# Substitutions in a minibinder against a phage gp6-like head-tail connector protein

## Target and starting design

The target is a phage gp6-like head-tail connector protein, from a family that helps join the capsid of a bacteriophage to its tail. The binder is a helical minibinder of 80 residues.

Target sequence: MTPEEQLHPLLKSFKERMRIFHSGEDNNLSQMLESSESAILCLVGSKDSTDPQVRELILERARYAYNDQVEFFYGNFQGDLMALSLENYKPEEKHD

Starting binder sequence: EDEDEDEDETEEEFHSRILAEMLYNFVRRARRRGERVPVRRIRKIIALAKDGIKKTRGRARLQKLWQRAYDEARELLREQ

The two are predicted to dock like this:
């Protein structure tokens, strides 16, 4: 019960987007959303998954991954991903 | 251990490759179209690409993608 109740917070939104009305895939979809969140946060250099832009990218990546087309996600959202990455990037290396 | 047709790319390597390709494609398009890109943005791209080159030592193919993005961004900077 507990592990299955710790489904991804975006699961409901994702199921609505995909018009999925059953719970038979909930664990699989939740794992897909977790993978998508990790990928987006890593790519854009953000730790704030509550940011609406980040949430939208997570949901869209998961949608493409659900359709086994995740490579097309990166091409289609390239501009958004890059812009957000540059906005969040803070060079940690400084010259002494 | 792994064969070419079934490349065993880690998720970290995949994300690195995607980011390197995004930077390269953006800069190449800007150069081709003669677009003005703020110098501050180009410098961020250069810095990010330089970091990518450093983090991919030992993975020659992946590092080359970052090097390509870095080189292209430096050329874009010179053209501003």

The site is a mostly helical, largely nonpolar surface built from two stretches of the target. One supplies Ala39, Cys42 and Leu43. The other runs from Tyr74 through Gln78, Leu81, Met82, Ser85, Leu86 and Glu87 to Tyr89, which lies in a loop.

In the starting design, binder helix 1 sets Phe14 and Ile18 against target Tyr74, His15 against target Ala39, Met22 against target Gln78 and Leu81, and Leu23 and Phe26 against target Met82. On binder helix 2, Arg41 and Ile45 meet target Leu86, Lys44 hydrogen bonds to the backbone of that leucine, and Leu48 rests on target Tyr89.

All structures and binding outcomes here come from prediction rather than measurement. Each trial is compared with the parent sequence, meaning the best design up to that point.

## Trial 1: E11M/I18Y/K44T

If E11M/I18Y/K44T is tested, it should come out level with the parent sequence. On helix 1, binder Tyr18 keeps the contact that isoleucine makes with target Tyr74, adds a hydrogen bond to its backbone and reaches target Leu43 and Leu81. On helix 2, the shorter Thr44 leans on target Leu86 but lacks the hydrogen bond that lysine provides. Binder position 11 stays marginal, grazing target Arg61 as glutamate and target Ala39 as methionine. A gain at 18 may offset a loss at 44, but the trial cannot separate them. The starting design remains the parent.

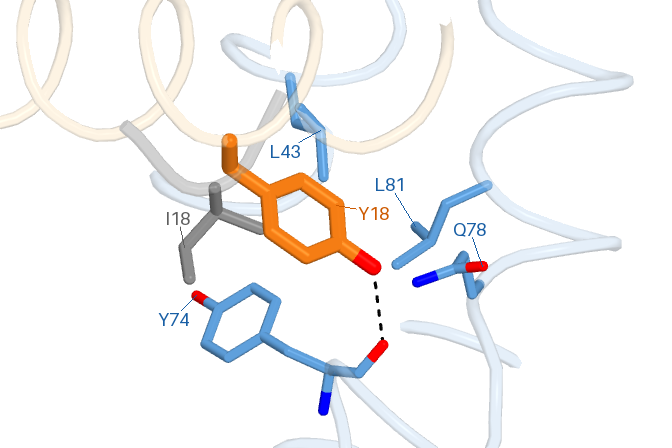
Binder substitution I18Y beside target Leu43, Tyr74, Gln78 and Leu81, with the old side chain in gray, the new one in orange and target residues in blue. Each close-up shows one of several predicted models, with close polar atoms joined by dashes; the text counts only contacts that most of the models share.

## Trial 2: E11Y/F14N/M22R

With the parent sequence as the baseline, E11Y/F14N/M22R sharply lowers predicted affinity for the target. The variant cannot be placed reliably on the target, so only the old contacts are known. Binder Glu11 is peripheral, whereas Phe14 lies against target Tyr74 and Met22 against target Gln78 and Leu81. Replacing those nonpolar helix 1 side chains with a small amide and a charged group plausibly removes packing and makes burial costly, although no single substitution can be blamed. None is kept.

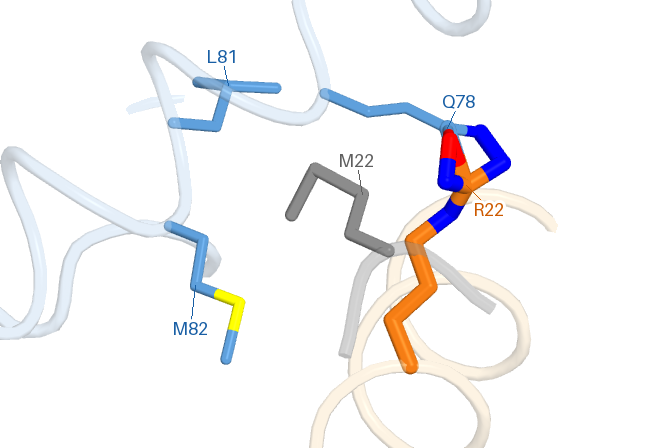
Binder substitution M22R with target Gln78, Leu81 and Met82.

## Trial 3: E11L/H15M/F26Y

According to the prediction, E11L/H15M/F26Y makes the binder no better or worse at holding the target. Where binder His15 meets only target Ala39, Met15 also reaches target Cys42, Leu43 and Tyr74, and binder Leu19 comes into contact with target Leu43. Binder Tyr26 sits on target Met82 as phenylalanine does, while Leu11 exchanges a glancing contact with target Arg61 for equally faint ones with Ser38 and Ala39. The contacts do not explain why this broader footprint brings no benefit. The parent is unchanged.

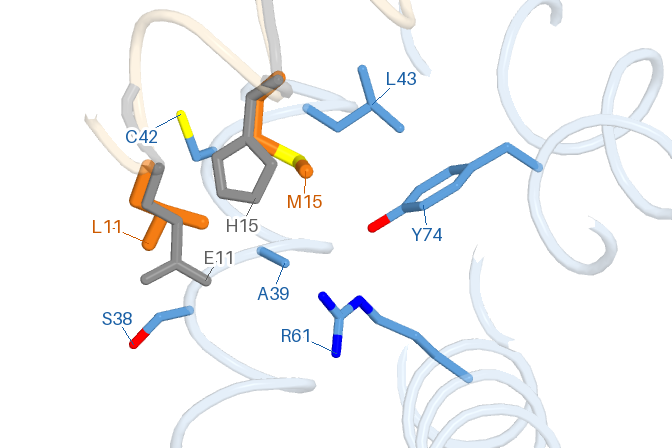
Binder substitutions H15M and E11L with target Ser38, Ala39, Cys42, Leu43, Arg61 and Tyr74.

## Trial 4: M22I

The predicted outcome of M22I for engagement of the target is an improvement. On helix 1, binder Ile22 retains the contacts of methionine with target Gln78 and Leu81 and adds target Met82. Isoleucine is also nonpolar, but it is branched near the backbone and less flexible. It may therefore fill this patch more snugly while giving up less freedom on binding. M22I is carried forward into the parent sequence.

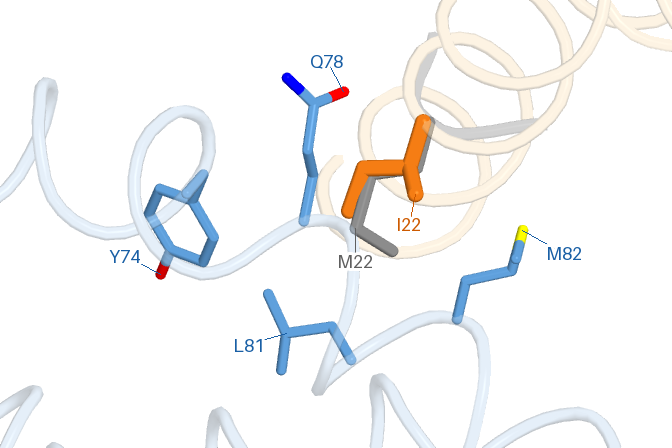
Binder substitution M22I with target Tyr74, Gln78, Leu81 and Met82.

## Trial 5: H15F

Introducing H15F into the binder leaves its predicted affinity about where it is. In the Ile22 parent, binder His15 already touches target Ala39, Cys42 and Leu43, and Phe15 meets the same residues. One flat ring replaces another without extending the interface, which suggests that greater hydrophobicity alone is not enough at this position. The parent keeps His15.

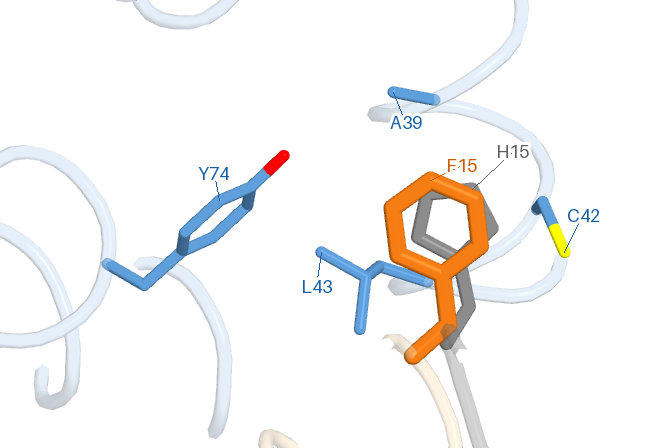
Binder substitution H15F with target Ala39, Cys42, Leu43 and Tyr74.

## Trial 6: H15M

If H15M is tested, it should come out ahead of the parent sequence. Binder Met15 keeps the contacts of histidine with target Ala39, Cys42 and Leu43 and extends to target Tyr74, bridging both stretches of the site. One helical turn away, binder Leu19 gains contact with target Leu43. A flexible, unbranched side chain can probably follow a path that the rigid rings of histidine and phenylalanine cannot.

The same substitution is part of the neutral trial 3. There it comes with E11L and F26Y on a Met22 background, and either its companions or that background could mask its effect. H15M now joins M22I in the parent.

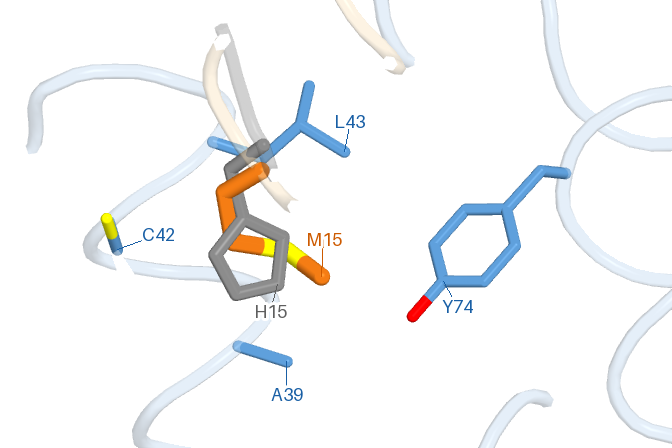
Binder substitution H15M with target Ala39, Cys42, Leu43 and Tyr74.

## Trial 7: E12P/F14K/F26Y

Relative to the parent sequence, E12P/F14K/F26Y raises predicted affinity for the target. The contacts do not account for this. Binder position 12 only brushes target Cys42 before and after, Tyr26 covers target Met82 as Phe26 does, and Lys14 gives up the contact of Phe14 with target Tyr74 without finding a stable replacement.

Proline is often well accommodated near the start of a helix, and lysine suits an exposed position, so the benefit may lie in how helix 1 forms or sits. That remains an inference, and no substitution can be credited individually. All three are carried forward.

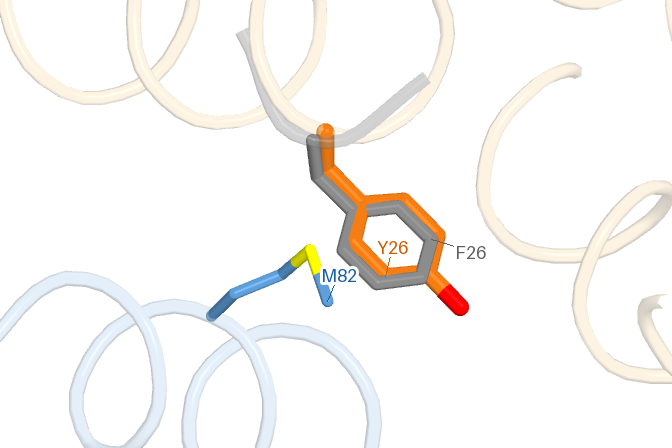
Binder substitution F26Y with target Met82.

## Trial 8: E21Q

The prediction is that E21Q leaves the binder's hold on the target unchanged. Binder position 21 lies on helix 1, next to Ile22, but neither glutamate nor glutamine makes lasting contact with the target. Removing a negative charge here appears to matter little, and Glu21 stays.

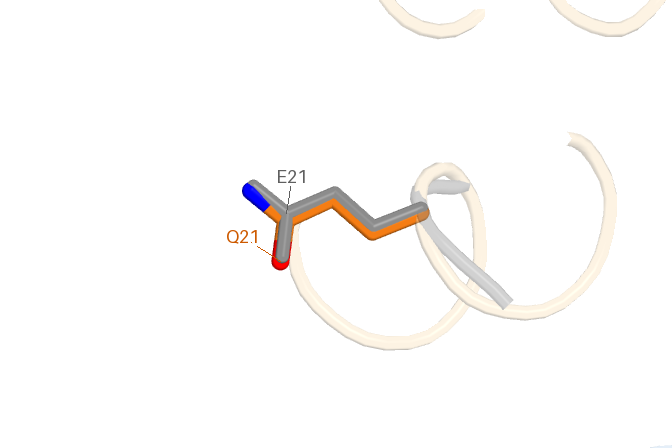
Binder substitution E21Q, with no target residue near enough to be drawn.

## Trial 9: K64R

For K64R, the computed outcome is no change in engagement of the target. Binder position 64 is on helix 3 and has no persistent target contact as either lysine or arginine. The exchange also preserves the positive charge, consistent with a neutral result. It is not adopted.

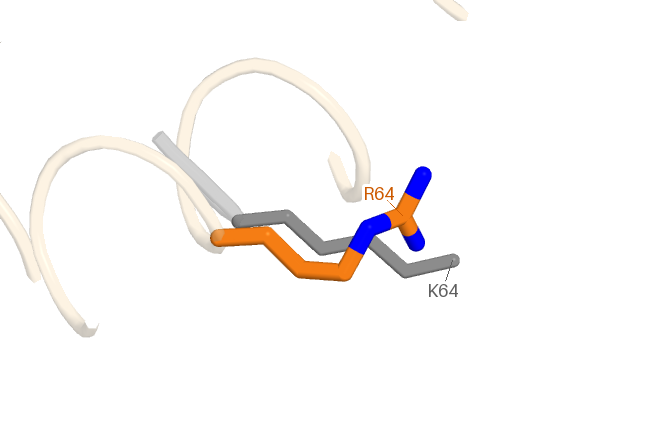
Binder substitution K64R, with no target residue near enough to be drawn.

## Trial 10: M15H

Introducing M15H into the binder greatly lowers its predicted affinity for the target. Restored to helix 1, His15 touches target Ala39 and Leu43 but loses the contacts of methionine with target Cys42 and Tyr74. This reversal of trial 6 supports the idea that a pliable nonpolar bridge matters here. The loss is larger than the earlier gain, perhaps because the parent no longer has Phe14 to help cover target Tyr74. Met15 is retained.

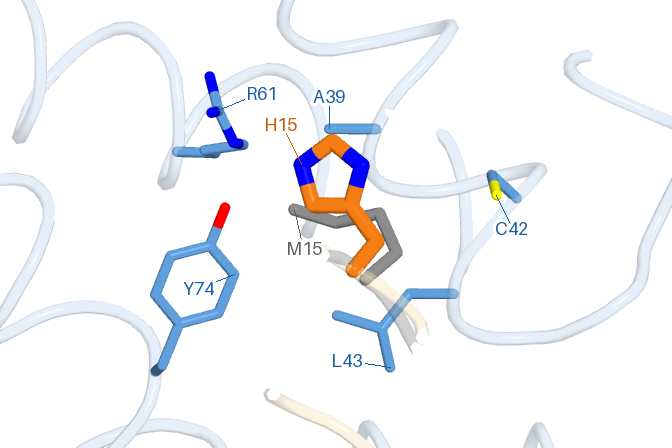
Binder substitution M15H with target Ala39, Cys42, Leu43, Arg61 and Tyr74.

## Trial 11: L19F

If L19F is tested, it is expected to fall far behind the parent sequence. On helix 1, binder Phe19 meets target Leu43 and Ser85 just as leucine does, but on helix 2 Asp51 loses its contact with target Tyr89. Position 19 lies between the two stretches of the site, where room may be limited. A bulky ring could shift the binder enough to loosen a distant part of the interface. The parent keeps Leu19.

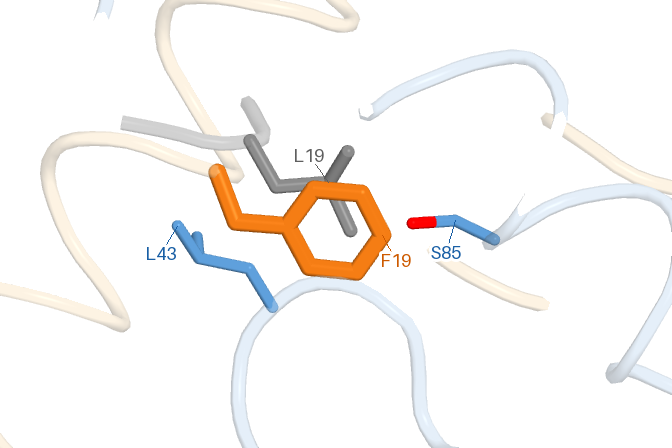
Binder substitution L19F with target Leu43 and Ser85.

## Trial 12: A47S/A60P/R61A

Against the parent sequence, A47S/A60P/R61A keeps predicted affinity at baseline. On helix 2, binder Ala47 only skims target Tyr89, whereas Ser47 rests against it and forms a hydrogen bond to it through the binder backbone. Binder positions 60 and 61, on helix 3, stay out of steady contact before and after. A hydrogen bond at the rim of a site competes with water, which may be why this one yields no evident gain. None of the three is kept.

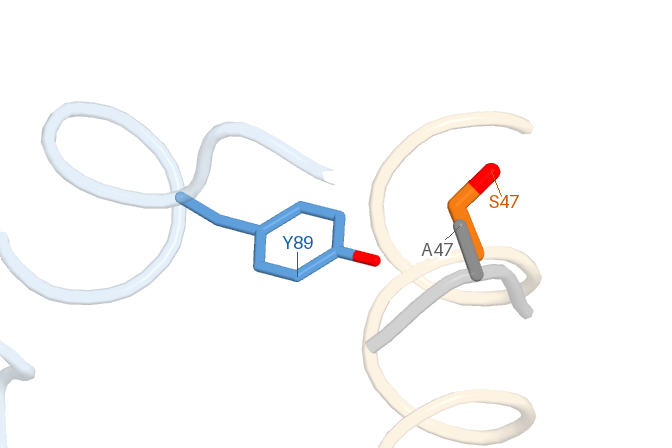
Binder substitution A47S with target Tyr89.

## Trial 13: Y26R

According to the prediction, Y26R makes the binder neither better nor worse at holding the target. On helix 1, Arg26 lies against target Met82 as tyrosine does, and binder Ile45 now touches that methionine too. The long aliphatic stem of arginine can probably stand in for a ring while its charge stays in solvent. Position 26 thus does not seem to require an aromatic residue, though the parent retains Tyr26.

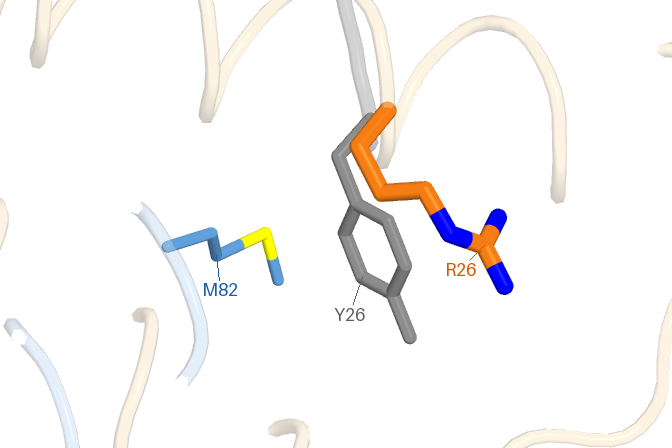
Binder substitution Y26R with target Met82.

## Trial 14: E21Q/A47S/R61A

The modelled outcome of E21Q/A47S/R61A for engagement of the target is no change. Binder Ser47 again turns a faint contact with target Tyr89 into packing and a backbone hydrogen bond, while binder positions 21 and 61 remain without a steady partner on the target. Because A60P is absent, it is unlikely that proline hides a benefit of Ser47 in trial 12. The parent stands.

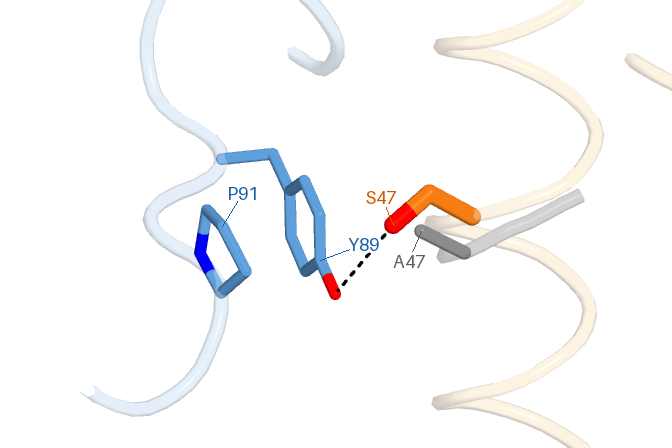
Binder substitution A47S with target Tyr89 and Pro91.

## Trial 15: G34R/A47S/R61A

Introducing G34R/A47S/R61A into the binder maintains its predicted affinity for the target. Binder position 34 is in a loop and, like position 61, does not engage the target with either residue. Binder Ser47 makes the same added contacts with target Tyr89 as before. Neutral results with varied companions suggest that these contacts contribute little, although A47S is not examined alone here. The substitutions are not carried forward.

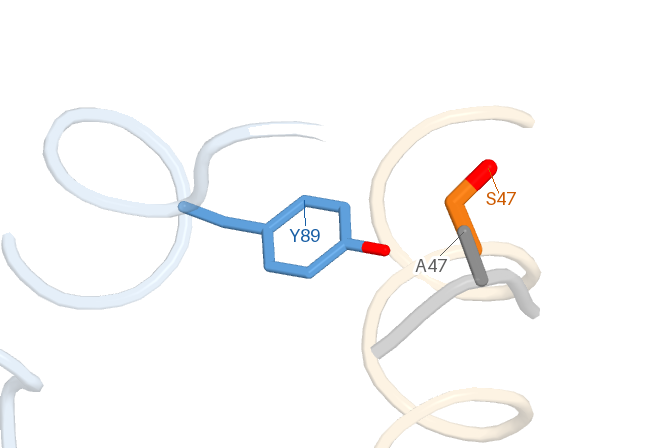
Binder substitution A47S next to target Tyr89.

## Trial 16: R61A

Tested alone, R61A should finish level with the parent sequence. Neither arginine nor alanine at this binder helix 3 position holds a contact with the target, so the long charged side chain appears dispensable. This also argues against R61A cancelling a gain from Ser47 in the earlier combinations. The parent keeps Arg61.

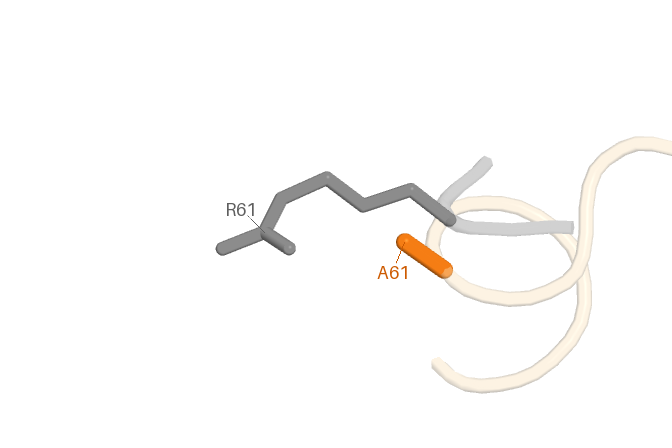
Binder substitution R61A, with no target residue near enough to be drawn.

## Trial 17: E11Y

With the parent sequence as the baseline, E11Y lowers predicted affinity for the target. Binder Glu11, early in helix 1, has no stable target contact in this parent. Tyr11 lies against target Ser38 and Ala39 and hydrogen bonds to the Ala39 backbone, so the contacts alone do not explain the loss. Accommodating the ring may disturb the fit of nearby binder Met15. The methionine and leucine placed at position 11 in the neutral trials 1 and 3 only graze the target, although they come with other substitutions. Glu11 stays.

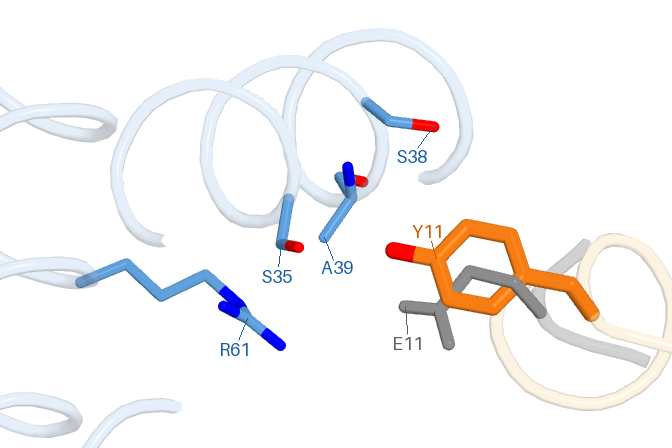
Binder substitution E11Y with target Ser35, Ser38, Ala39 and Arg61.

## Trial 18: M15H/I22M/L48I

By prediction, M15H/I22M/L48I makes the binder much worse at holding the target. No dependable bound arrangement emerges, so the new contacts are unknown. In the parent, Met15 spans target Ala39, Cys42, Leu43 and Tyr74, Ile22 covers target Gln78, Leu81 and Met82, and Leu48 meets target Tyr89. The variant undoes both of the favorable substitutions from trials 4 and 6. Since M15H alone causes a large predicted loss, nothing can be concluded about L48I. The parent is retained.

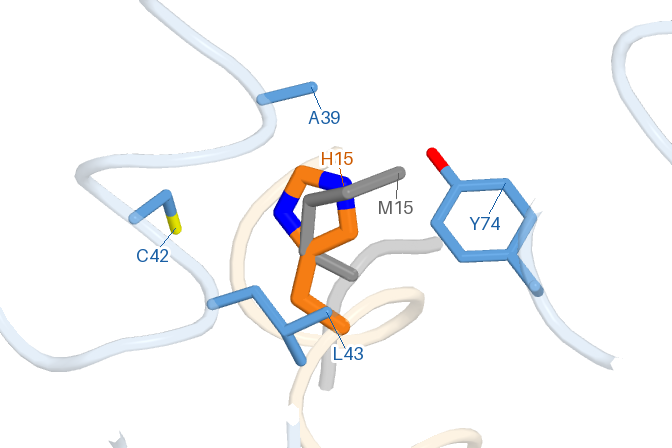
Binder substitution M15H with target Ala39, Cys42, Leu43 and Tyr74.

## Final design

The best design is the one from trial 7, which carries E12P/F14K/H15M/M22I/F26Y relative to the start. It is predicted to bind far better than the starting design, and its interface is modelled with confidence.

Final binder sequence: EDEDEDEDETEPEKMSRILAEILYNYVRRARRRGERVPVRRIRKIIALAKDGIKKTRGRARLQKLWQRAYDEARELLREQ

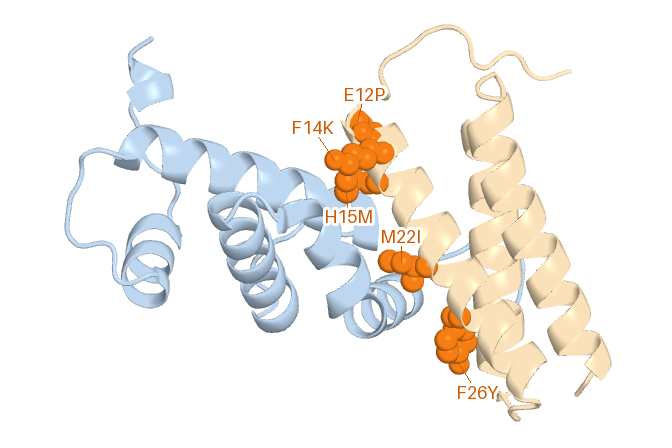
The whole final complex, with the target in pale blue, the binder in pale orange and the side chains that differ from the start as orange spheres.

## What this target wants from a binder

The predictions favor a closely fitted aliphatic stripe along binder helix 1. At position 15 they prefer flexible methionine, which links target Ala39, Cys42 and Leu43 to Tyr74, while phenylalanine does no better than histidine. At position 22 they prefer branched isoleucine to methionine over target Gln78, Leu81 and Met82. Between these, binder Ile18 covers target Leu43 and Tyr74, and position 19 favors leucine over phenylalanine against target Leu43 and Ser85. Binder Leu23 and Tyr26 complete the stripe at target Met82, with arginine an equal alternative at 26. Pro12, Lys14 and Tyr26 are supported as an improvement only as a group.

Binder helix 2 supplies the rest of the modelled interface. Arg41, Lys44 and Ile45 surround target Leu86, with Lys44 hydrogen bonding to its backbone, and binder Leu48 and Asp51 meet target Tyr89. No trial isolates these positions, so their side-chain preferences are less certain.

The predictions disfavor histidine at binder position 15, phenylalanine at 19 and tyrosine at 11. Arginine at 22 is suspect, though it appears only in combination. Added contacts from position 47 and the substitutions tried at 21, in the loop and on helix 3 bring no computed gain. Overall, the predictions favor side chains whose shape fits the nonpolar center of the site over extra contacts at its rim.